# Designing a Three-Helix Binder Against a PadR-Family Regulator

The target is a PadR family transcriptional regulator from an unclassified Curtobacterium, and the sequence used here may be only one domain of it. PadR proteins typically bind DNA and control the expression of genes.

Target sequence: MDAIQRVTRPTASVLETMLGHRQPMWGLRLAKETSLAPATVYSLLARLERAGVVASSWEEETERPGPRRRLYELTQDGAIVAAAAVRAYAAKGTRAPRAAGLAGRTQ

The binder is a minibinder of 84 residues.

Starting design: DELSEEEDKRLRKVALKVFKKIMKKIAKEDFENMTYKEIQKKFVKYLDKKYKKGKITKDQYLAAIFIFEFKAEEAMKRERKAKQ

Folding the sequences together gives this model.
Amino acid sequence: MDAIQRVTRPTASVLETMLGHRQPMWGLRLAKETSLAPATVYSLLARLERAGVVASSWEEETERPGPRRRLYELTQDGAIVAAAAVRAYAAKGTRAPRAAGLAGRTQ
Amino acid sequence: DELSEEEDKRLRKVALKVFKKIMKKIAKEDFENMTYKEIQKKFVKYLDKKYKKGKITKDQYLAAIFIFEFKAEEAMKRERKAKQ
Repeated sequence: MDAIQRVTRPTASVLETMLGHRQPMWGLRLAKETSLAPATVYSLLARLERAGVVASSWEEETERPGPRRRLYELTQDGAIVAAAAVRAYAAKGTRAPRAAGLAGRTQ
Repeated sequence: DELSEEEDKRLRKVALKVFKKIMKKIAKEDFENMTYKEIQKKFVKYLDKKYKKGKITKDQYLAAIFIFEFKAEEAMKRERKAKQ
């Protein structure tokens, strides 16, 4: 589970979205909900699956037109890693402001 | 990080080439009369074969599956639009 040492904004977005859903998600739904390009999402998901953070499976057989959907979910260990990664990313954005809070003054 | 982004770019390029190569093969087999599920089944069969032979990585395999879904969704969207 060491593949998420440095969390980027796209990675944090995907992980946060998956943490908010209790059911496996269709990859294109995930792209829509994160507002990321499909190409970005599929490379991220492949890398996360290789790292054991994400697992994927085929939806059950269905009469719905179109191809069967590949569904993605956090693994048990992956959910723990994802929560930590999202928290770490949020902490980067909330580091003690040097002048950012002061810049909010009307000068 | 920079290394992850370069790996992702390479993965995208290879997976797209694999997708196109397999779809070219299926197109020669008169796929016009096949449903999306039937085309997908052939696509996955050929993709499985490449993976088992070590010609593609697991990352490339998974990415190619996603690419098929994206391309199929775009095609279905065009078909719905053409009927309106």

Every structure and every binding outcome described here is computed from structural models; none has been measured in a laboratory.

In the starting model, three binder helices meet the target. Helix 3 supplies most of the contacts. Its Phe66 sits among the target's Gly27, Leu28, Pro38, Val41, Tyr42, Leu45 and Tyr72. Helix 1 lies near the target's Ala39, Tyr42, Ser43 and Arg47, with binder Asp8 forming a salt bridge to that arginine. Helix 2 runs beside the target loop from Arg64 to Arg68, where binder Tyr36, Lys37 and Gln40 make contact. The target surface therefore mixes greasy and aromatic side chains with many arginines.

Each variant below is compared with the reference, meaning the best design so far. The starting design is the first reference.

## Helix 3 beside Pro67 and Arg50

The first variant carries one substitution, Ala72 to Glu on helix 3. It is predicted to bind worse, so the reference stays as it is. Ala72 rests against the target's Pro67, and Glu72 has no lasting contact with the target. Binder Lys58 gains a salt bridge to target Glu49, but Tyr36 loses its contact with Gly66. A likely reason is that a small nonpolar residue suits the spot beside a proline better than a longer, charged one.

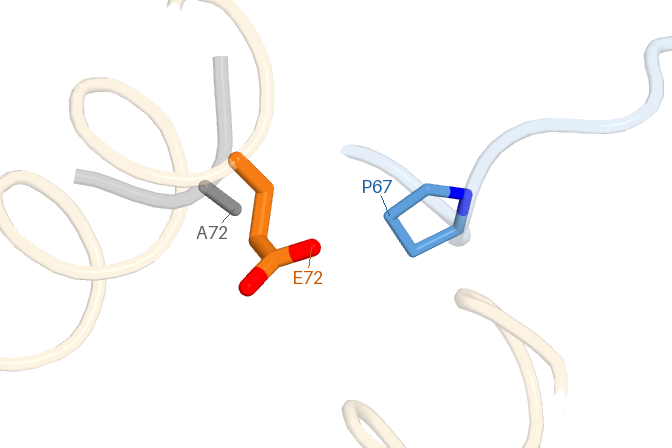
Ala72 to Glu, with the old side chain in gray, the new one in orange and target Pro67 in blue. Each close-up shows one of several predicted models, with close polar atoms joined by dashes; the text goes by what most predictions agree on, which may be fewer bonds.

The next variant changes Asp59 to Ala, also on helix 3. Predicted binding is improved, and Ala59 is carried forward into a new reference. Asp59 touches the target's Ala46 and Arg50 and forms a salt bridge with Arg50. Ala59 only grazes Ala46, and contacts made by Phe66 and Glu69 with other target residues are lost too. The contact changes do not explain the gain; the salt bridge may simply have been worth little.

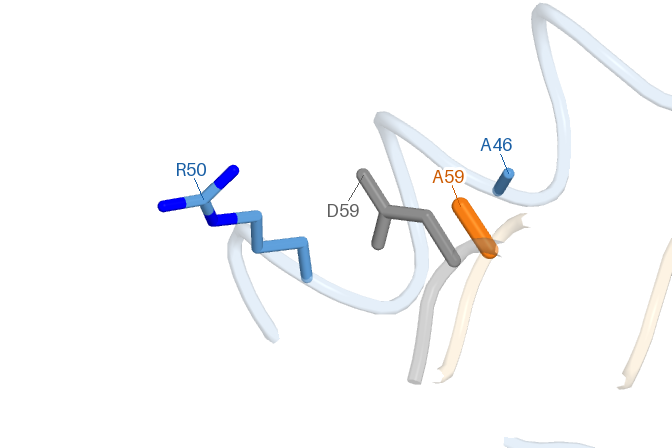
Asp59 to Ala, shown with target Ala46 and Arg50.

## Phe66 and its target neighbors

This variant pairs Leu62 to Met with Phe66 to His, both on helix 3. It is predicted to bind worse, and neither change is kept. Phe66 touches target Gly27, Leu28, Pro38, Val41 and Tyr42. His66 keeps only Tyr42 from that group and adds a hydrogen bond to Tyr72. Met62 brushes several target residues, including Glu49, without settling firmly on any. The smaller, more polar histidine probably fills this greasy site less well, but the pair alone cannot divide the blame.

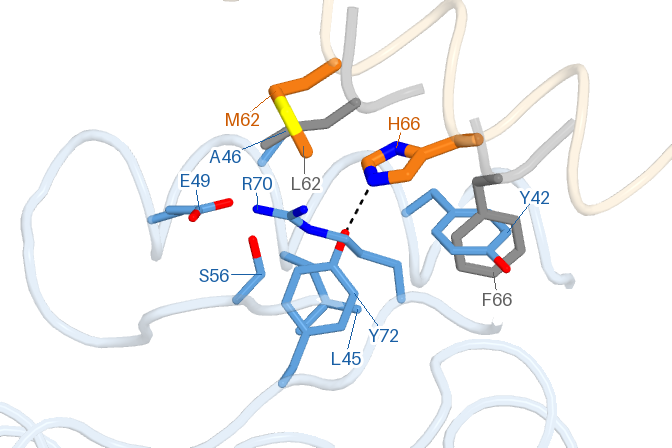
Leu62 to Met and Phe66 to His, with target Tyr42, Leu45, Ala46, Glu49, Ser56, Arg70 and Tyr72.

Phe66 to His is then made alone. This variant is predicted to bind far worse, and the reference is unchanged. His66 again gives up Gly27, Leu28, Pro38 and Val41 while keeping Tyr42 and gaining a hydrogen bond to Tyr72. Binder Arg12 and Ala63 also lose their contacts with Tyr42. With no partner to share the blame, the histidine itself accounts for a large predicted loss, presumably because one new polar contact does not repay the lost nonpolar ones.

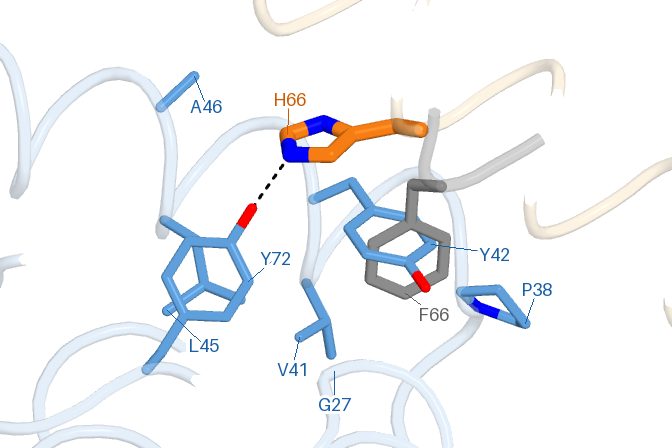
Phe66 to His alone, with target Gly27, Pro38, Val41, Tyr42, Leu45, Ala46 and Tyr72.

## From Pro67 to Trp26, and across to helix 1

Two helix 3 residues change together here: Phe68 to Leu and Glu73 to Gly. Predicted binding is reduced, and the reference stands. Phe68 rests against target Pro67 and Glu73 against target Leu28, and neither replacement keeps a steady contact. Gln40 on helix 2 also loses its contact with Trp58 and its hydrogen bond to the backbone of Arg68. Both new side chains are smaller, which may explain the lost contacts, though the two effects cannot be separated.

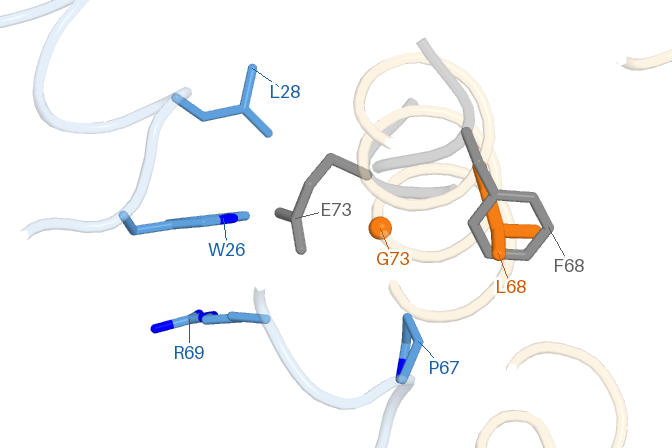
Phe68 to Leu and Glu73 to Gly, with target Trp26, Leu28, Pro67 and Arg69.

On helix 1, Arg12 to Leu is tried by itself. The variant is predicted to bind far worse, and Arg12 stays. The arginine lies against target Ala39 and Tyr42, while the leucine keeps Tyr42 and loses Ala39. Leucine is shorter and uncharged, so it may reach less of the surface, but one missing contact seems a thin explanation for so large a drop.

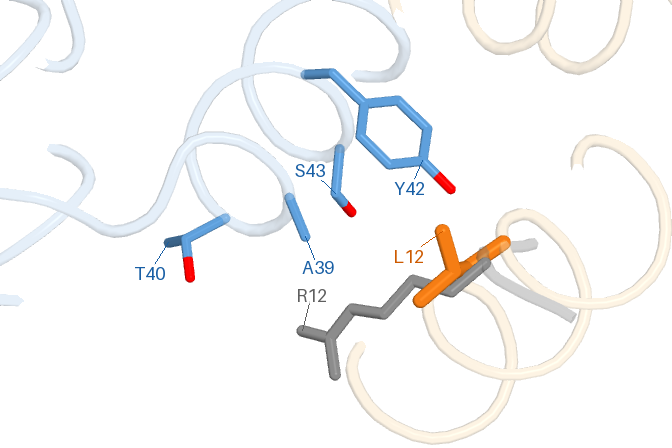
Arg12 to Leu, with target Ala39, Thr40, Tyr42 and Ser43.

Back on helix 3, the next pair is Glu69 to His and Glu73 to Asp. This variant too is predicted to bind far worse, and it is set aside. Glu69 makes hydrogen bonds to target Trp26 and to the backbone of Arg70. His69 instead rests against Trp26 and Arg69 and bonds to the backbone of Arg68. Asp73 keeps its predecessor's contact with Leu28. Losing a negative charge near the target's arginines may hurt, but the pair leaves each residue's share unknown.

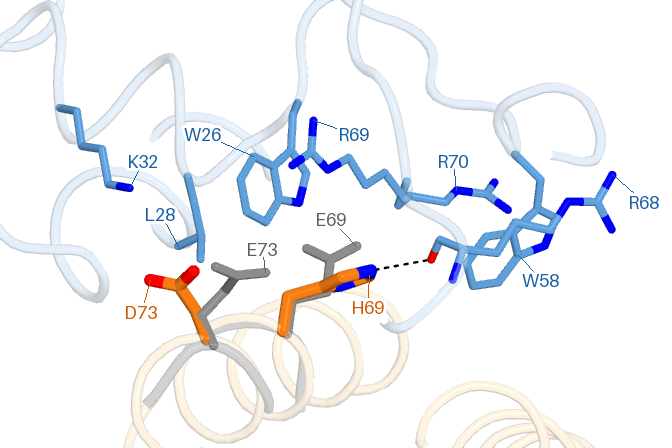
Glu69 to His and Glu73 to Asp, with target Trp26, Leu28, Lys32, Trp58, Arg68, Arg69 and Arg70.

## The N-terminal loop and the first helix

This variant joins Glu2 to Asp, in the loop before helix 1, with Asp8 to Leu on the helix. It is predicted to bind better, and both substitutions enter the reference. Glu2 has no steady contact, whereas Asp2 forms hydrogen bonds to target Thr8 and Thr11 and a salt bridge with Arg47. Asp8 had held that salt bridge itself and touched Ser43; Leu8 sits against Ala39 and Thr40 instead. Arg12 loses its contacts with Ala39 and Tyr42. Plausibly, the acid now meets the arginine from position 2 while position 8 offers a nonpolar surface, but the credit belongs to the pair.

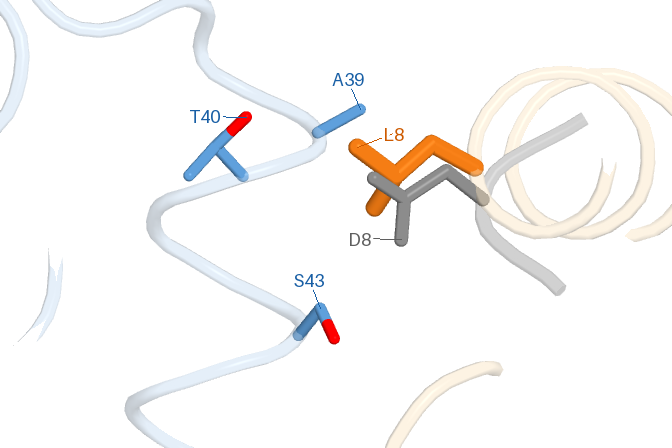
Asp8 to Leu, with the old binder laid onto the new pose, near target Ala39, Thr40 and Ser43.

## Phe66 with partners on helix 2 and the loop

Tyr36 to Phe on helix 2 is combined with Phe66 to His on helix 3. The variant is predicted to bind worse, so neither is adopted. Phe36 keeps the tyrosine's contacts with target Gly66 and Pro67. His66 loses Gly27, Val41, Leu45 and Tyr72, although it touches Pro38 and forms a hydrogen bond to Tyr42. The polar ring at 66 is the likelier source of the loss, since position 36 keeps its contacts.

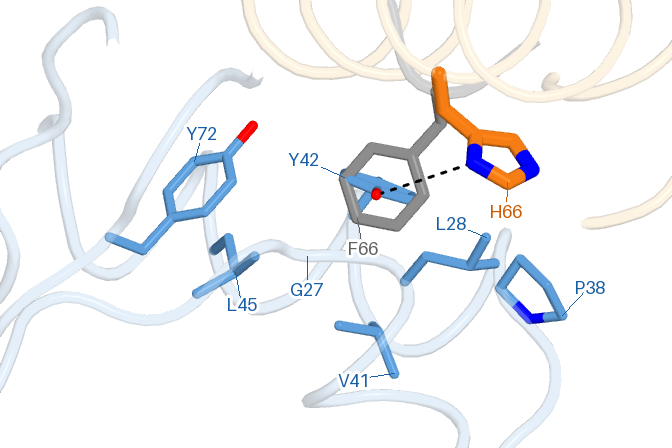
Phe66 to His in the Tyr36 to Phe background, with target Gly27, Leu28, Pro38, Val41, Tyr42, Leu45 and Tyr72.

Phe66 to His next appears with Asp1 to Asn in the N-terminal loop. Predicted binding is again reduced, and the reference does not change. Asn1, like Asp1, only skims target Arg6 and Arg47. His66 once more has fewer nonpolar neighbors, and Leu11 loses its contacts with target Tyr42 and Ser43. The result fits the loss seen with histidine alone, though this pair does not isolate it.

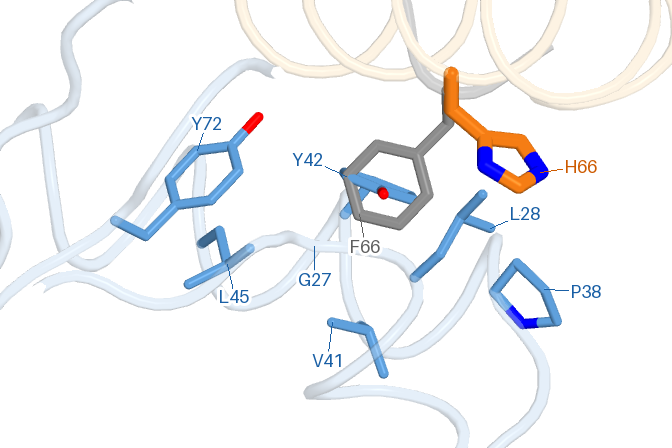
Phe66 to His in the Asp1 to Asn background, with target Gly27, Leu28, Pro38, Val41, Tyr42, Leu45 and Tyr72.

## Lys58, Leu11 and the neighboring contacts

Lys58 to Leu is a single substitution on helix 3. It is predicted to bind far worse, and Lys58 is retained. In the reference, this lysine touches target Ala46, Glu49 and Arg50 and forms a salt bridge with Glu49, despite lying close to the like-charged Arg70. The model gives no trustworthy placement for the leucine variant, so its new contacts cannot be read. Leucine cannot replace the lysine's charge, which may be part of the problem.

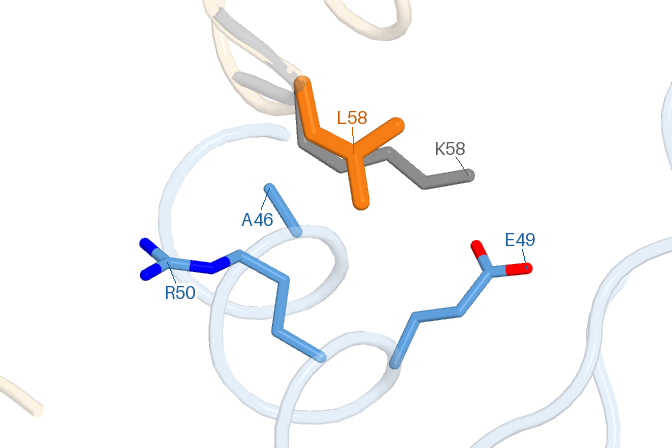
Lys58 to Leu, with the variant laid onto the earlier design's pose, near target Ala46, Glu49 and Arg50.

Leu11 to Tyr on helix 1 comes together with Ile65 to Met on helix 3. Predicted binding is far worse, and the pair is dropped. Leu11 sits against target Tyr42 and Ser43, but Tyr11 makes only slight contact with Tyr42. Met65 keeps both of the isoleucine's neighbors, Trp58 and Arg70. Binder Leu3 and Leu8 also lose their listed contacts. The bulkier tyrosine may disturb this end of the interface, but the variant does not isolate it.

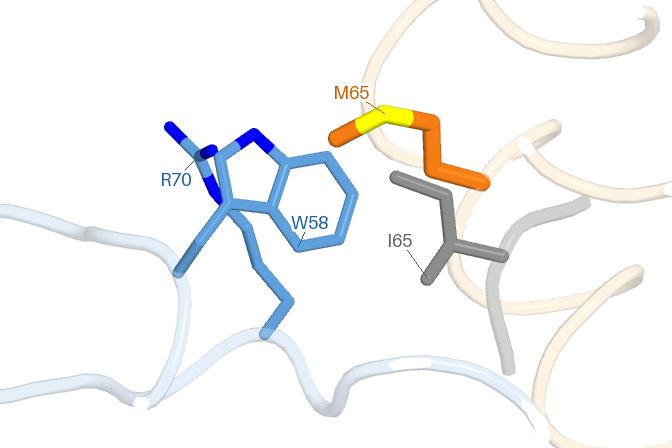
Ile65 to Met, with target Trp58 and Arg70.

The following variant combines Leu3 to Gln, in the loop, with Ala63 to Arg on helix 3. It is predicted to bind far worse and is not kept. Leu3 rests against target Ser43, while Gln3 has only a faint contact with Arg47. Ala63 sits on Tyr42; Arg63 touches Pro38, Ala39 and Tyr42 only lightly. Asp2 loses its contacts with Thr8 and Thr11. A large charged side chain may fit poorly where alanine sat, but the glutamine could also contribute.

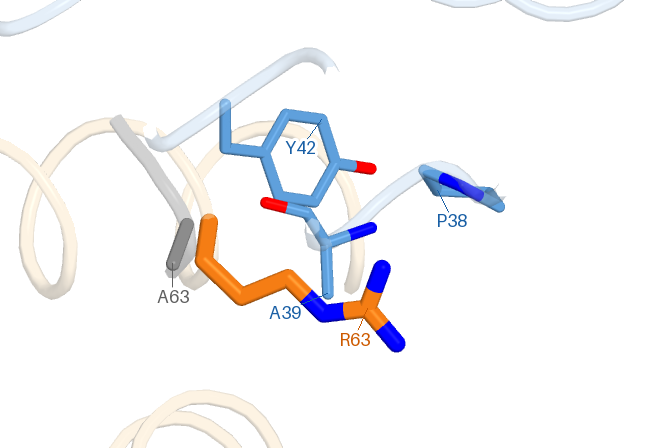
Ala63 to Arg, with target Pro38, Ala39 and Tyr42.

## Helix 2 and the first residue

Gln40 to Val is made alone on helix 2. The variant is predicted to bind far worse, leaving the reference as it was. Gln40 lies against target Pro67. With valine, the model does not place the binder reliably, so no new contacts can be compared. Valine is smaller and lacks the amide group, but the available contacts do not show why the loss is so large.

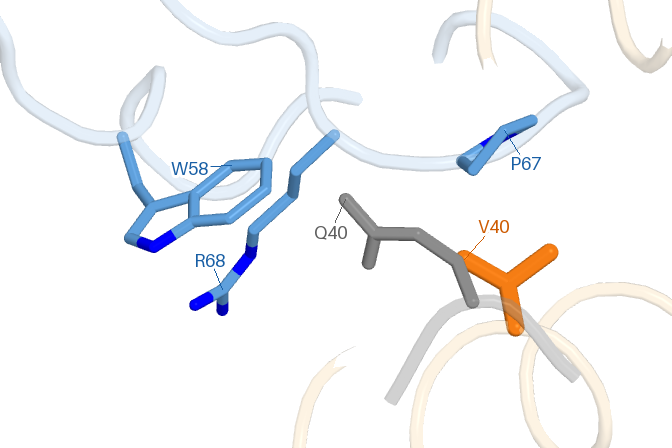
Gln40 to Val, with target Trp58, Pro67 and Arg68.

Asp1 to Asn and Tyr36 to Phe are then tested together. Predicted binding is essentially unchanged, and the reference keeps Asp1 and Tyr36. Asn1 gains a hydrogen bond from its own backbone to target Arg47. Phe36 stays against Gly66 and Pro67, just as Tyr36 does. The shared aromatic ring probably matters more at 36 than the tyrosine's hydroxyl.

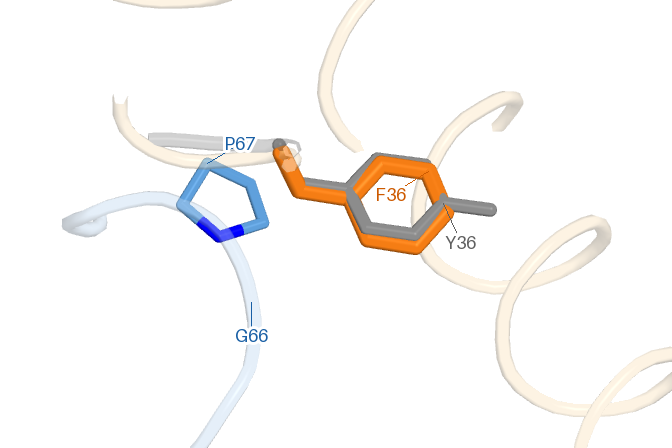
Tyr36 to Phe, with target Gly66 and Pro67.

## Two faces of helix 1

Ala15 to Ser is a single change on helix 1. Predicted binding stays about the same, and the substitution is not carried forward. Neither side chain has a steady contact with the target. A small polar replacement away from the interface would be expected to have little direct effect.

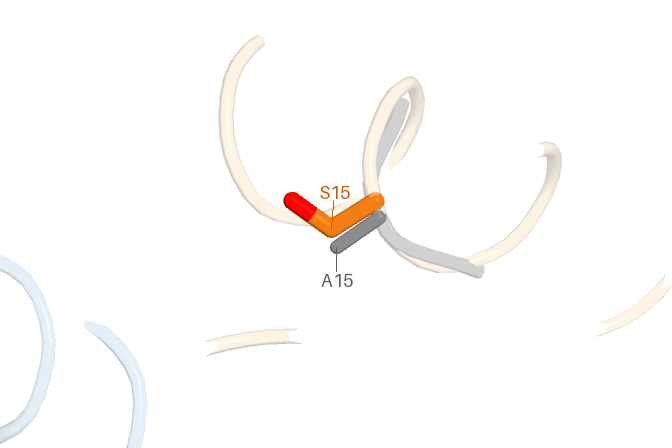
Ala15 to Ser, where no target residue lies close enough to be drawn.

Leu8 to Asn returns to a position that touches the target. This variant is predicted to bind worse, and Leu8 remains. The leucine sits against target Ala39 and Thr40; the asparagine gives up both and forms a hydrogen bond to Ser43. Farther away, Glu73 loses a salt bridge with Arg69. A nonpolar side chain appears to suit position 8 better than a polar one.

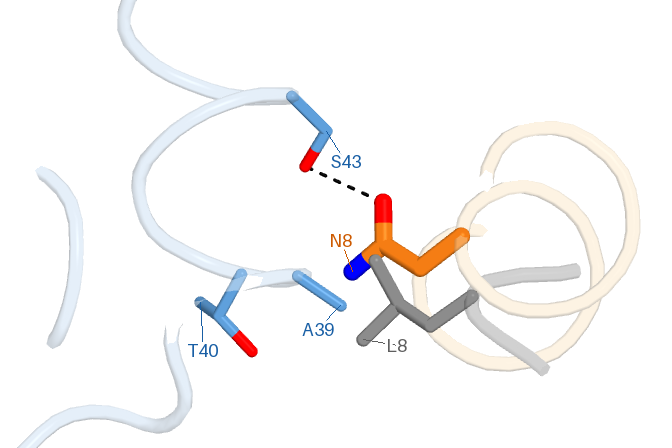
Leu8 to Asn, with target Ala39, Thr40 and Ser43.

## The best design

The overall best is the starting design with three substitutions: Glu2 to Asp, Asp8 to Leu and Asp59 to Ala. It is predicted to bind far better than the starting design, and the model is confident in its interface.

Final design: DDLSEEELKRLRKVALKVFKKIMKKIAKEDFENMTYKEIQKKFVKYLDKKYKKGKITKAQYLAAIFIFEFKAEEAMKRERKAKQ

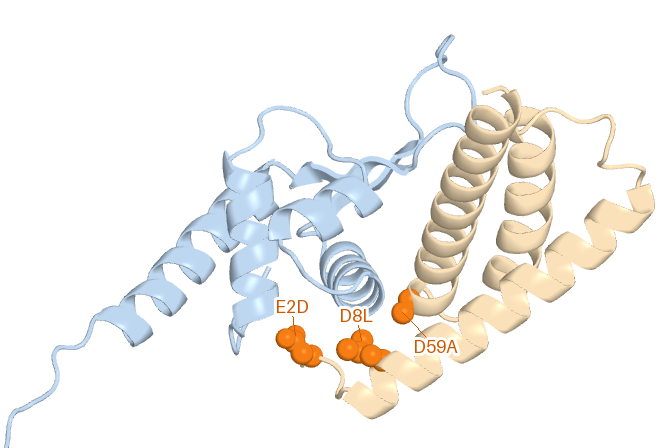
The whole final complex, with the target in pale blue, the binder in pale orange and the side chains that differ from the start as orange spheres.

## What this target wants from a binder

The predictions favor a large, nonpolar aromatic at binder position 66, among the target's Gly27, Leu28, Val41, Tyr42, Leu45 and Tyr72. Histidine is unfavorable there in every variant that carries it, including the one where it is the only change.

On helix 1, they favor leucine at position 8, against target Ala39 and Thr40. Asparagine alone reduces predicted binding, while the gain over aspartate came alongside Asp2. That Asp2 is a sensible partner for target Arg47, but its separate value is untested. Arg12 is also worth keeping: leucine was costly in an earlier reference, though the final model lists no contact for the arginine.

On helix 3, the predictions favor a positive charge at position 58, near target Glu49, and small nonpolar residues at 59 and 72. Phe68, Glu69 and Glu73 also seem worth preserving beside Pro67, Trp26 and the arginines, but changes there were made in pairs, so their individual importance remains uncertain. The same doubt covers Leu3, Leu11, Ala63 and Ile65.

On helix 2, Gln40 is favored over valine, for reasons the contacts leave open. Position 36 appears to accept either tyrosine or phenylalanine against Gly66 and Pro67.

The main things to avoid are polar replacements in the greasy contacts and the loss of Lys58's charge. Nor should salt bridges be counted as automatic gains: removing Asp59's improved predicted binding, and the Glu72 variant gained one elsewhere yet was still predicted to bind worse.